# Nanobody variants against a Rosoideae UBN2_2 domain-containing protein

Target, a UBN2_2 domain-containing protein from Rosoideae: MNMAFGVNQIATLHGSNFKKWKQDLELCLGMADYDHVLKENPPAALTETSSKSEKSAFKSWHKNNRMSLMIMKRSMSEAVRGGIPESEFAREYLGFIEERFKLSDKAEVGNLLNKLIPMKFDGVGSIREYIMKGIDVAAKLKNLNIPIDDALIVHLVLNSLPDQYSQI

Starting nanobody, numbered sequentially along the chain: EVQVVESGGGLVQPGGSLRLSCAASGFDLFAESAIAGWYRQAPGNQHERVAIIKSSGTTRYPDSVKGRFTISRDNAKNTGYLQMNSLKSEDTAVYYCAAIDKSGGFHYYWGQGTQVTVSS

Predicted structure:
């Protein structure tokens, strides 16, 4: 197989791979023991009465936060990074990224539905290729977490055929 | 050309034990910049970190496996281990070895995984 075994990096985030990118990022941050900065608020500000443990936790949290930001920014294409508002906090920055790609996913779902629902076979070319095209669109919708019942897909494709194929 | 390769998975009964191995090449698991660890993924679930070991020897475990799983490293073999005791059906998953190199731009590596199945 042509895959390089054991050499994995976060795929560079661009317009079509957000889900994979986020999975890789979370694995990386979890392994580095940085992922707590995505889940926890920053520690309280240090005072003159702060314990040694509190000072250590404060320094560690802020270091891990800065490293998490750098990992996220390094794993983004320049075009994507330029469209993300800046933040000093990794949790907030990830939220901006998620928001941007949530809207992109909604638009792609809409485009796929607009292709699937009105599909009609015009009698030109292979009916087999036409059916496979509908199945491909449905598979892409499933990959975007829109569960389409297989029976619905079959009905949409069959209803889009001319009457001479209705007995199939 | 850094590689990490898992081995030692298999079928085991509840209450049993397995030891997973992670062989590293092109990467020194004992380097000061190194962190090694294990993740698992059951079908339909997100990845869960089950163990890490830092270059200092510091280990961390989630509550779900604490006291049952032990991560270790062997200098002579450049190999990490995950000892899994008192296995439960909930531990059924694909287990991935992962390694972090914090030097030179912060690189991380993980293998293809080894299946662990806990079933009577």

Nothing was measured in a lab: every structure was predicted, and each effect was judged from the computed interface.

## The binder's three CDRs

The first candidate put threonine in place of Gly37 in the binder's CDR1, with tyrosine in place of Ile52 and lysine in place of Arg60 in CDR2. The starting nanobody had no reliable placement on the target, so none of its residues had assignable contacts. Predicted affinity decreased, and the start remained the working design. The candidate's placement was also uncertain, leaving the loss unexplained.

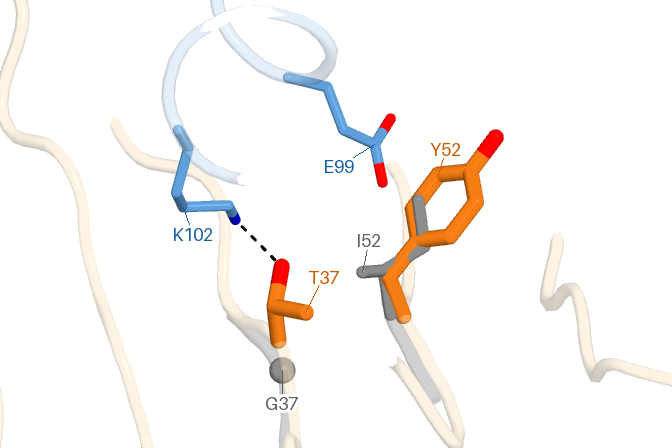
Tyrosine in place of Ile52 and threonine in place of Gly37, overlaid in the candidate's pose near target Glu99 and Lys102, with old side chains gray, new ones orange and target residues blue. Only one of the repeated predictions is pictured each time, with dashes for its possible hydrogen bonds; the discussion ignores those that don't recur across predictions.

In CDR3, valine in place of Phe106 was paired with threonine in place of Tyr108, trading aromatic rings for short, branched side chains. The pair was computed to be unfavorable. No dependable contacts emerged to show which swap mattered.

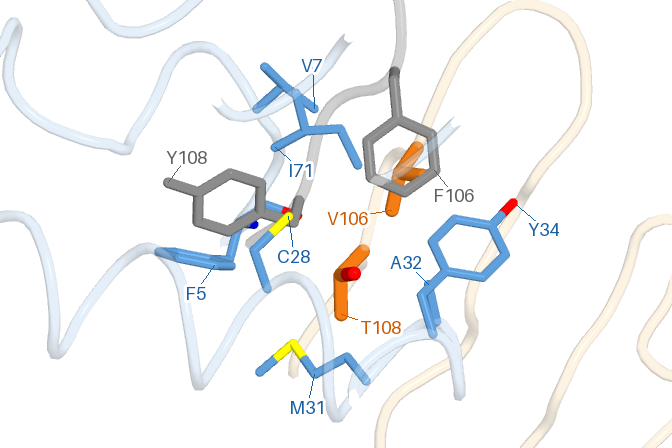
Valine in place of Phe106 and threonine in place of Tyr108, with target Met31, Ala32 and Tyr34.

Valine in place of Phe106 was then tried alone. Predicted affinity was lower than for the start. This suggested that the position benefited from a large or aromatic side chain, although no trustworthy pose showed why.

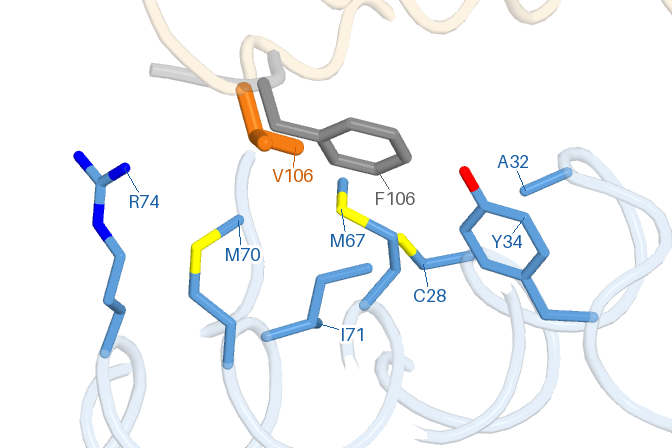
Valine in place of Phe106, with target Ala32, Tyr34, Met67 and Ile71.

Leucine in place of Gly37 added a hydrophobic side chain where CDR1 had none. The swap decreased predicted affinity. Limited room was one possible reason, but the binder's position was too uncertain to confirm it.

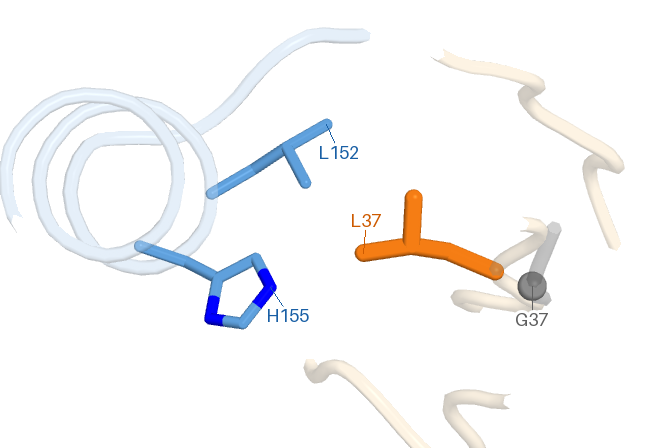
Leucine in place of Gly37, overlaid in the candidate's pose near target Leu152 and His155.

Another candidate combined tryptophan in place of Ile35 and phenylalanine in place of Gly37 in CDR1 with serine in place of Lys54 in CDR2. Its predicted affinity was lower. It found no settled pose, and the added bulk could not be separated from the lost positive charge.

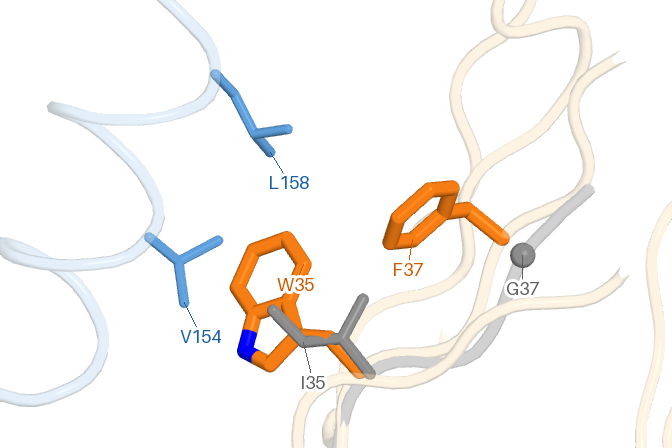
Tryptophan in place of Ile35 and phenylalanine in place of Gly37, overlaid in the candidate's pose near target Val154 and Leu158.

Aspartate in place of Ile52 brought a negative charge to CDR2, while leucine in place of Tyr108 removed a ring from CDR3. Predicted affinity was essentially unchanged, and the start was retained. With the placement still unresolved, the swaps might have been neutral or might have offset each other.

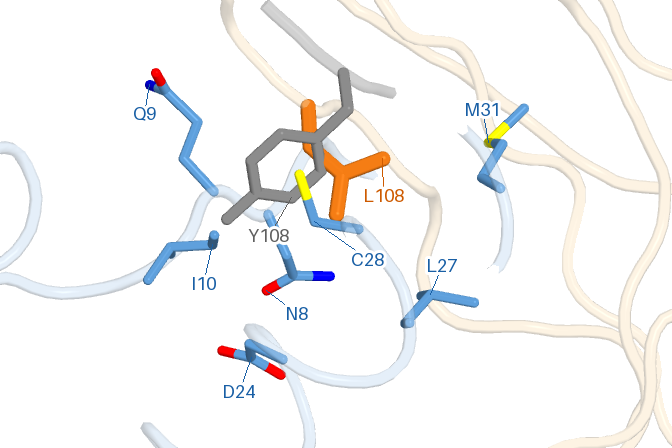
Leucine in place of Tyr108, with target Asn8, Gln9, Cys28 and Met31.

Within CDR3, tryptophan in place of Ala98 came with glutamate in place of Gly105 and tyrosine in place of Phe106. Together they were computed to be unfavorable. Each enlarged a side chain, but no reliable structure tied the loss to any one of them.

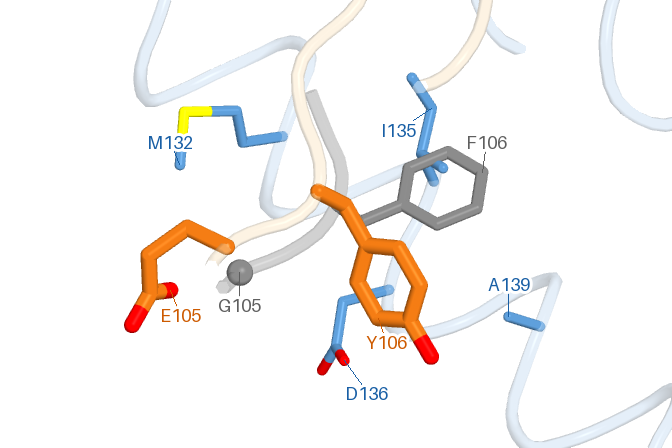
Tyrosine in place of Phe106 and glutamate in place of Gly105, overlaid in the candidate's pose near target Met132, Ile135 and Asp136.

Next came alanine in place of Gly37 and tyrosine in place of Gly105. Predicted affinity decreased. Glycine permits backbone shapes that other residues resist, so either swap might have strained the binder, though there were no credible contacts to examine.

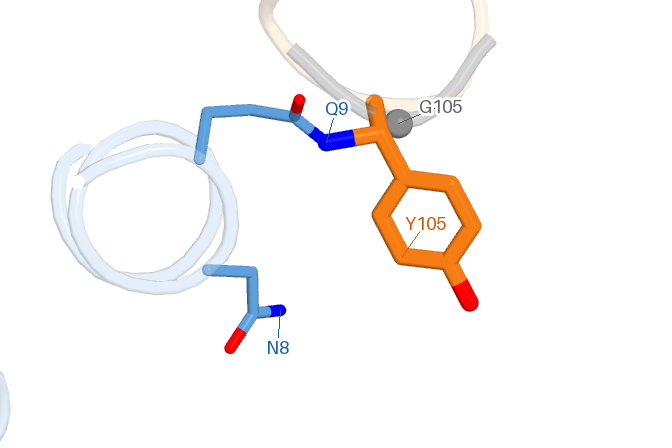
Tyrosine in place of Gly105, overlaid in the candidate's pose near target Asn8 and Gln9.

Tyrosine in place of Ile35, tyrosine in place of Lys54 and arginine in place of Tyr108 altered all three CDRs at once. This combination had lower predicted affinity, so the start stayed the working design. The modelled complex was too uncertain to offer a reason.

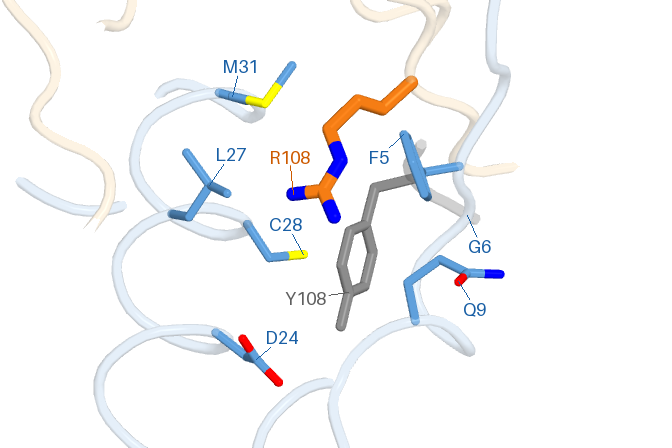
Arginine in place of Tyr108, with target Gln9, Asp24, Leu27 and Met31.

Aspartate in place of Gly105 introduced a short acidic side chain into CDR3. Predicted affinity increased, and this candidate became the working design. It had a credible pose, in which the backbone of binder Asp105 hydrogen-bonded to target Arg74. A negative charge near that arginine may have helped position the loop, although a backbone bond does not itself require aspartate.

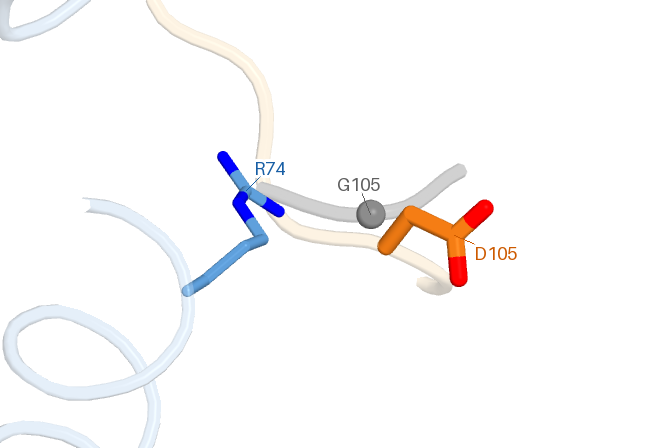
Aspartate in place of Gly105, with target Arg74.

## The helical surface around target Ala32 and Tyr34

The next candidate carried tyrosine in place of Ile35 and valine in place of Lys102. In the working design, binder Ile35 rested against target Ala32, and binder Lys102 in CDR3 lay against target Tyr34. Predicted affinity was far lower, and neither swap was kept. The binder no longer had a dependable placement. Tyrosine may have crowded the surface near target Ala32, or valine may have lacked the reach of lysine's long side chain.

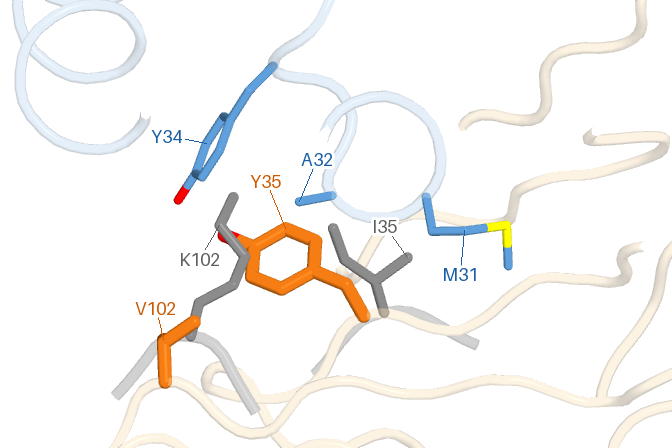
Tyrosine in place of Ile35 and valine in place of Lys102, overlaid in the earlier design's pose with target Met31, Ala32 and Tyr34.

Alanine in place of Gly104 was combined with tyrosine in place of Phe106. Binder Gly104 had no persistent target contact, whereas Phe106 sat against target Ala32, Tyr34 and Ile71. The pair was computed to be favorable, and both swaps entered the working design.

Binder Tyr106 kept the ring's contacts, reached target Met67 and hydrogen-bonded to target Tyr34, while Ala104 still had no regular partner. The pose also shifted. Binder Tyr39 gained a hydrogen bond to the backbone of target Met31, binder Ala98 packed against that methionine, and binder Arg49 formed a salt bridge with target Asp33. Binder Arg49 and Ile52 lost their packing against target Met31, and binder Gln46 left target Gln23.

Tyrosine plausibly suited this site by adding a polar bond while preserving aromatic packing. It was never tested alone, however, and had appeared in an unfavorable combination earlier. Alanine may have contributed by restricting the loop.

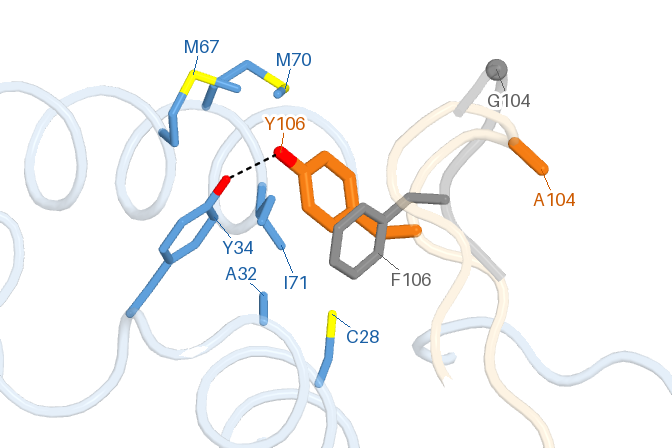
Tyrosine in place of Phe106 and alanine in place of Gly104, overlaid in the candidate's pose with target Ala32, Tyr34, Met67 and Ile71.

## Target Arg74, Met31 and the N-terminal loop

Phenylalanine in place of Asp105 was tested with glycine in place of Tyr109. Binder Asp105 by then formed a salt bridge with target Arg74, and binder Tyr109 leaned on target Val7. Predicted affinity decreased sharply, leaving the working design unchanged. New contacts could not be assigned. A bulky ring at position 105 may have fitted poorly, or glycine at 109 may have loosened the end of CDR3.

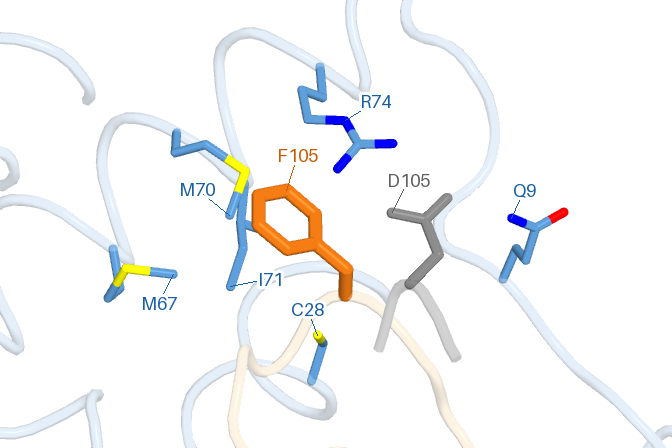
Phenylalanine in place of Asp105, overlaid in the earlier design's pose with target Met70, Ile71 and Arg74.

Serine in place of His107 came with asparagine in place of Tyr108. Binder His107 touched target Val7 and Gln9, hydrogen-bonding to the latter. Binder Tyr108 lay against target Asn8, Gln9 and Met31 and shared a backbone-to-backbone hydrogen bond with that asparagine. The swaps were computed to be strongly unfavorable and were dropped. No convincing pose remained. Shortening both neighbors may have removed too much packing against the target's N-terminal loop.

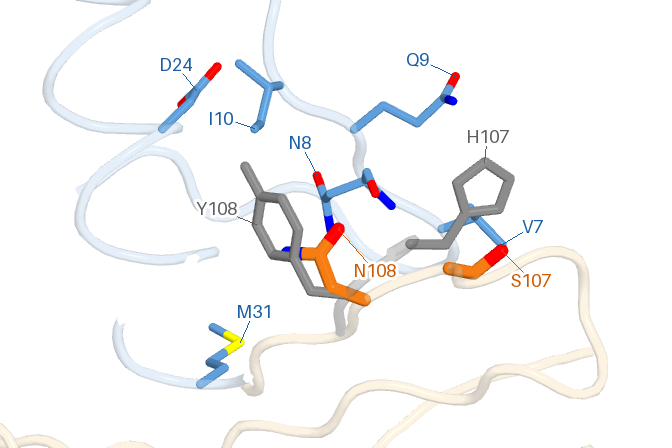
Asparagine in place of Tyr108 and serine in place of His107, overlaid in the earlier design's pose with target Val7, Asn8, Gln9 and Met31.

Another CDR3 candidate had leucine in place of Ile100, glycine in place of Asp105 and glutamine in place of Tyr108. Binder Ile100 touched target Cys28, Met31 and Ala32, binder Asp105 held its salt bridge to target Arg74, and binder Tyr108 met target Asn8, Gln9 and Met31. Predicted affinity was higher, and all three swaps were carried forward.

Binder Leu100 packed against target Met31 and Ala32. Binder Gly105, the starting residue again, gave up the salt bridge but hydrogen-bonded to target Arg74 through its backbone. Binder Gln108 kept the backbone bond to target Asn8 and touched both that residue and target Cys28. Elsewhere, binder Ile35 gained contact with target Met31, binder His107 with target Asn8, and binder Trp110 with target Gly6. Binder His107 and Tyr109 left target Val7, and the histidine lost its hydrogen bond to target Gln9.

The salt bridge and the ring at 108 were thus dispensable in this setting. Rearranged packing may have compensated, but no single swap could be credited.

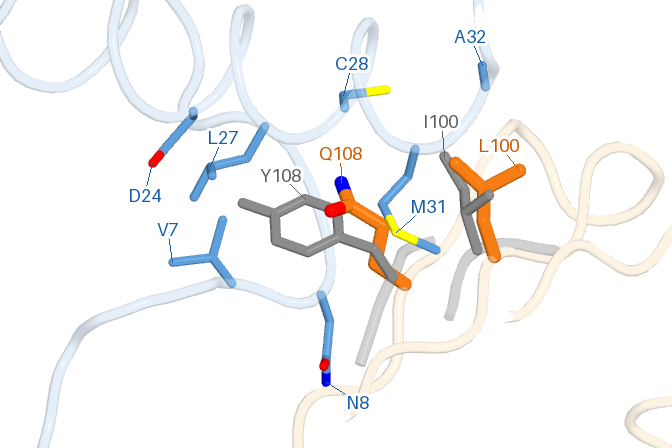
Glutamine in place of Tyr108 and leucine in place of Ile100, with target Asn8, Cys28, Met31 and Ala32.

Valine in place of Ile35 was joined by tyrosine in place of Gly37 and phenylalanine in place of Tyr109. Binder Ile35 sat against target Met31 and Ala32, while binder Gly37 only grazed target Met31 and binder Tyr109 just brushed target Asn8. Predicted affinity decreased greatly, and the working design stood. The candidate could not be placed reliably. A large ring at 37 may have taken space needed by target Met31, consistent with the earlier leucine result, though the other swaps could also have contributed.

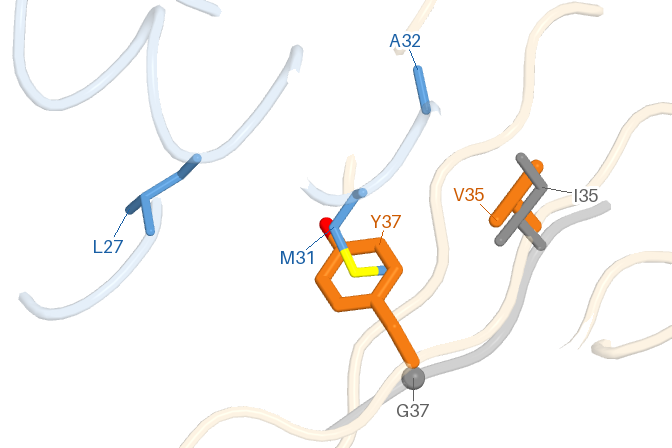
Valine in place of Ile35 and tyrosine in place of Gly37, overlaid in the earlier design's pose with target Leu27, Met31 and Ala32.

## The whole interface

The best design in the series was: EVQVVESGGGLVQPGGSLRLSCAASGFDLFAESAIAGWYRQAPGNQHERVAIIKSSGTTRYPDSVKGRFTISRDNAKNTGYLQMNSLKSEDTAVYYCAALDKSAGYHQYWGQGTQVTVSS

It differed from the start by leucine in place of Ile100, alanine in place of Gly104, tyrosine in place of Phe106 and glutamine in place of Tyr108. Its predicted affinity was far higher, and its interface was modelled with moderate confidence.

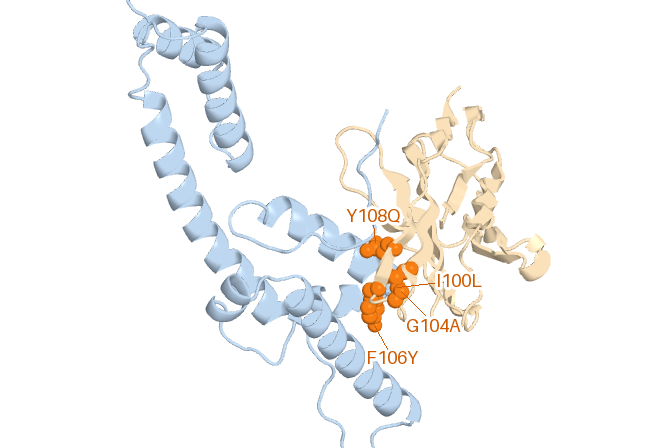
The whole final complex, with the target pale blue, the binder pale orange and side chains differing from the start as orange spheres.

The predictions favored a hydrophobic surround for target Met31, supplied by binder Ile35, Ile52, Ala98 and Leu100 together with framework Tyr39 and Trp110. Those framework rings also covered target Phe5 and Leu27 and hydrogen-bonded to the target backbone, while binder Gln41, His47 and Tyr96 added packing around the phenylalanine. Beside this patch, positive side chains matched an acidic edge: binder Arg49, Lys54 and Arg60 formed salt bridges with target Asp33, and binder Arg49 also paired with target Asp35. The framework was never varied, so its role rested on modelled contacts alone.

In CDR3, the predictions favored an aromatic residue at 106, with tyrosine able both to pack against the target helices and to hydrogen-bond to target Tyr34. Glycine or aspartate at 105 served near target Arg74. Histidine at 107 and glutamine at 108 followed the target's N-terminal loop, with a backbone bond to target Asn8.

The predictions argued against valine at binder position 106 and leucine at 37, each unfavorable alone, and every candidate that replaced Gly37 had lower predicted affinity. Aromatic rings at 35 or 105, and short side chains at both 107 and 108, also looked worth avoiding, although that evidence came only from combined swaps.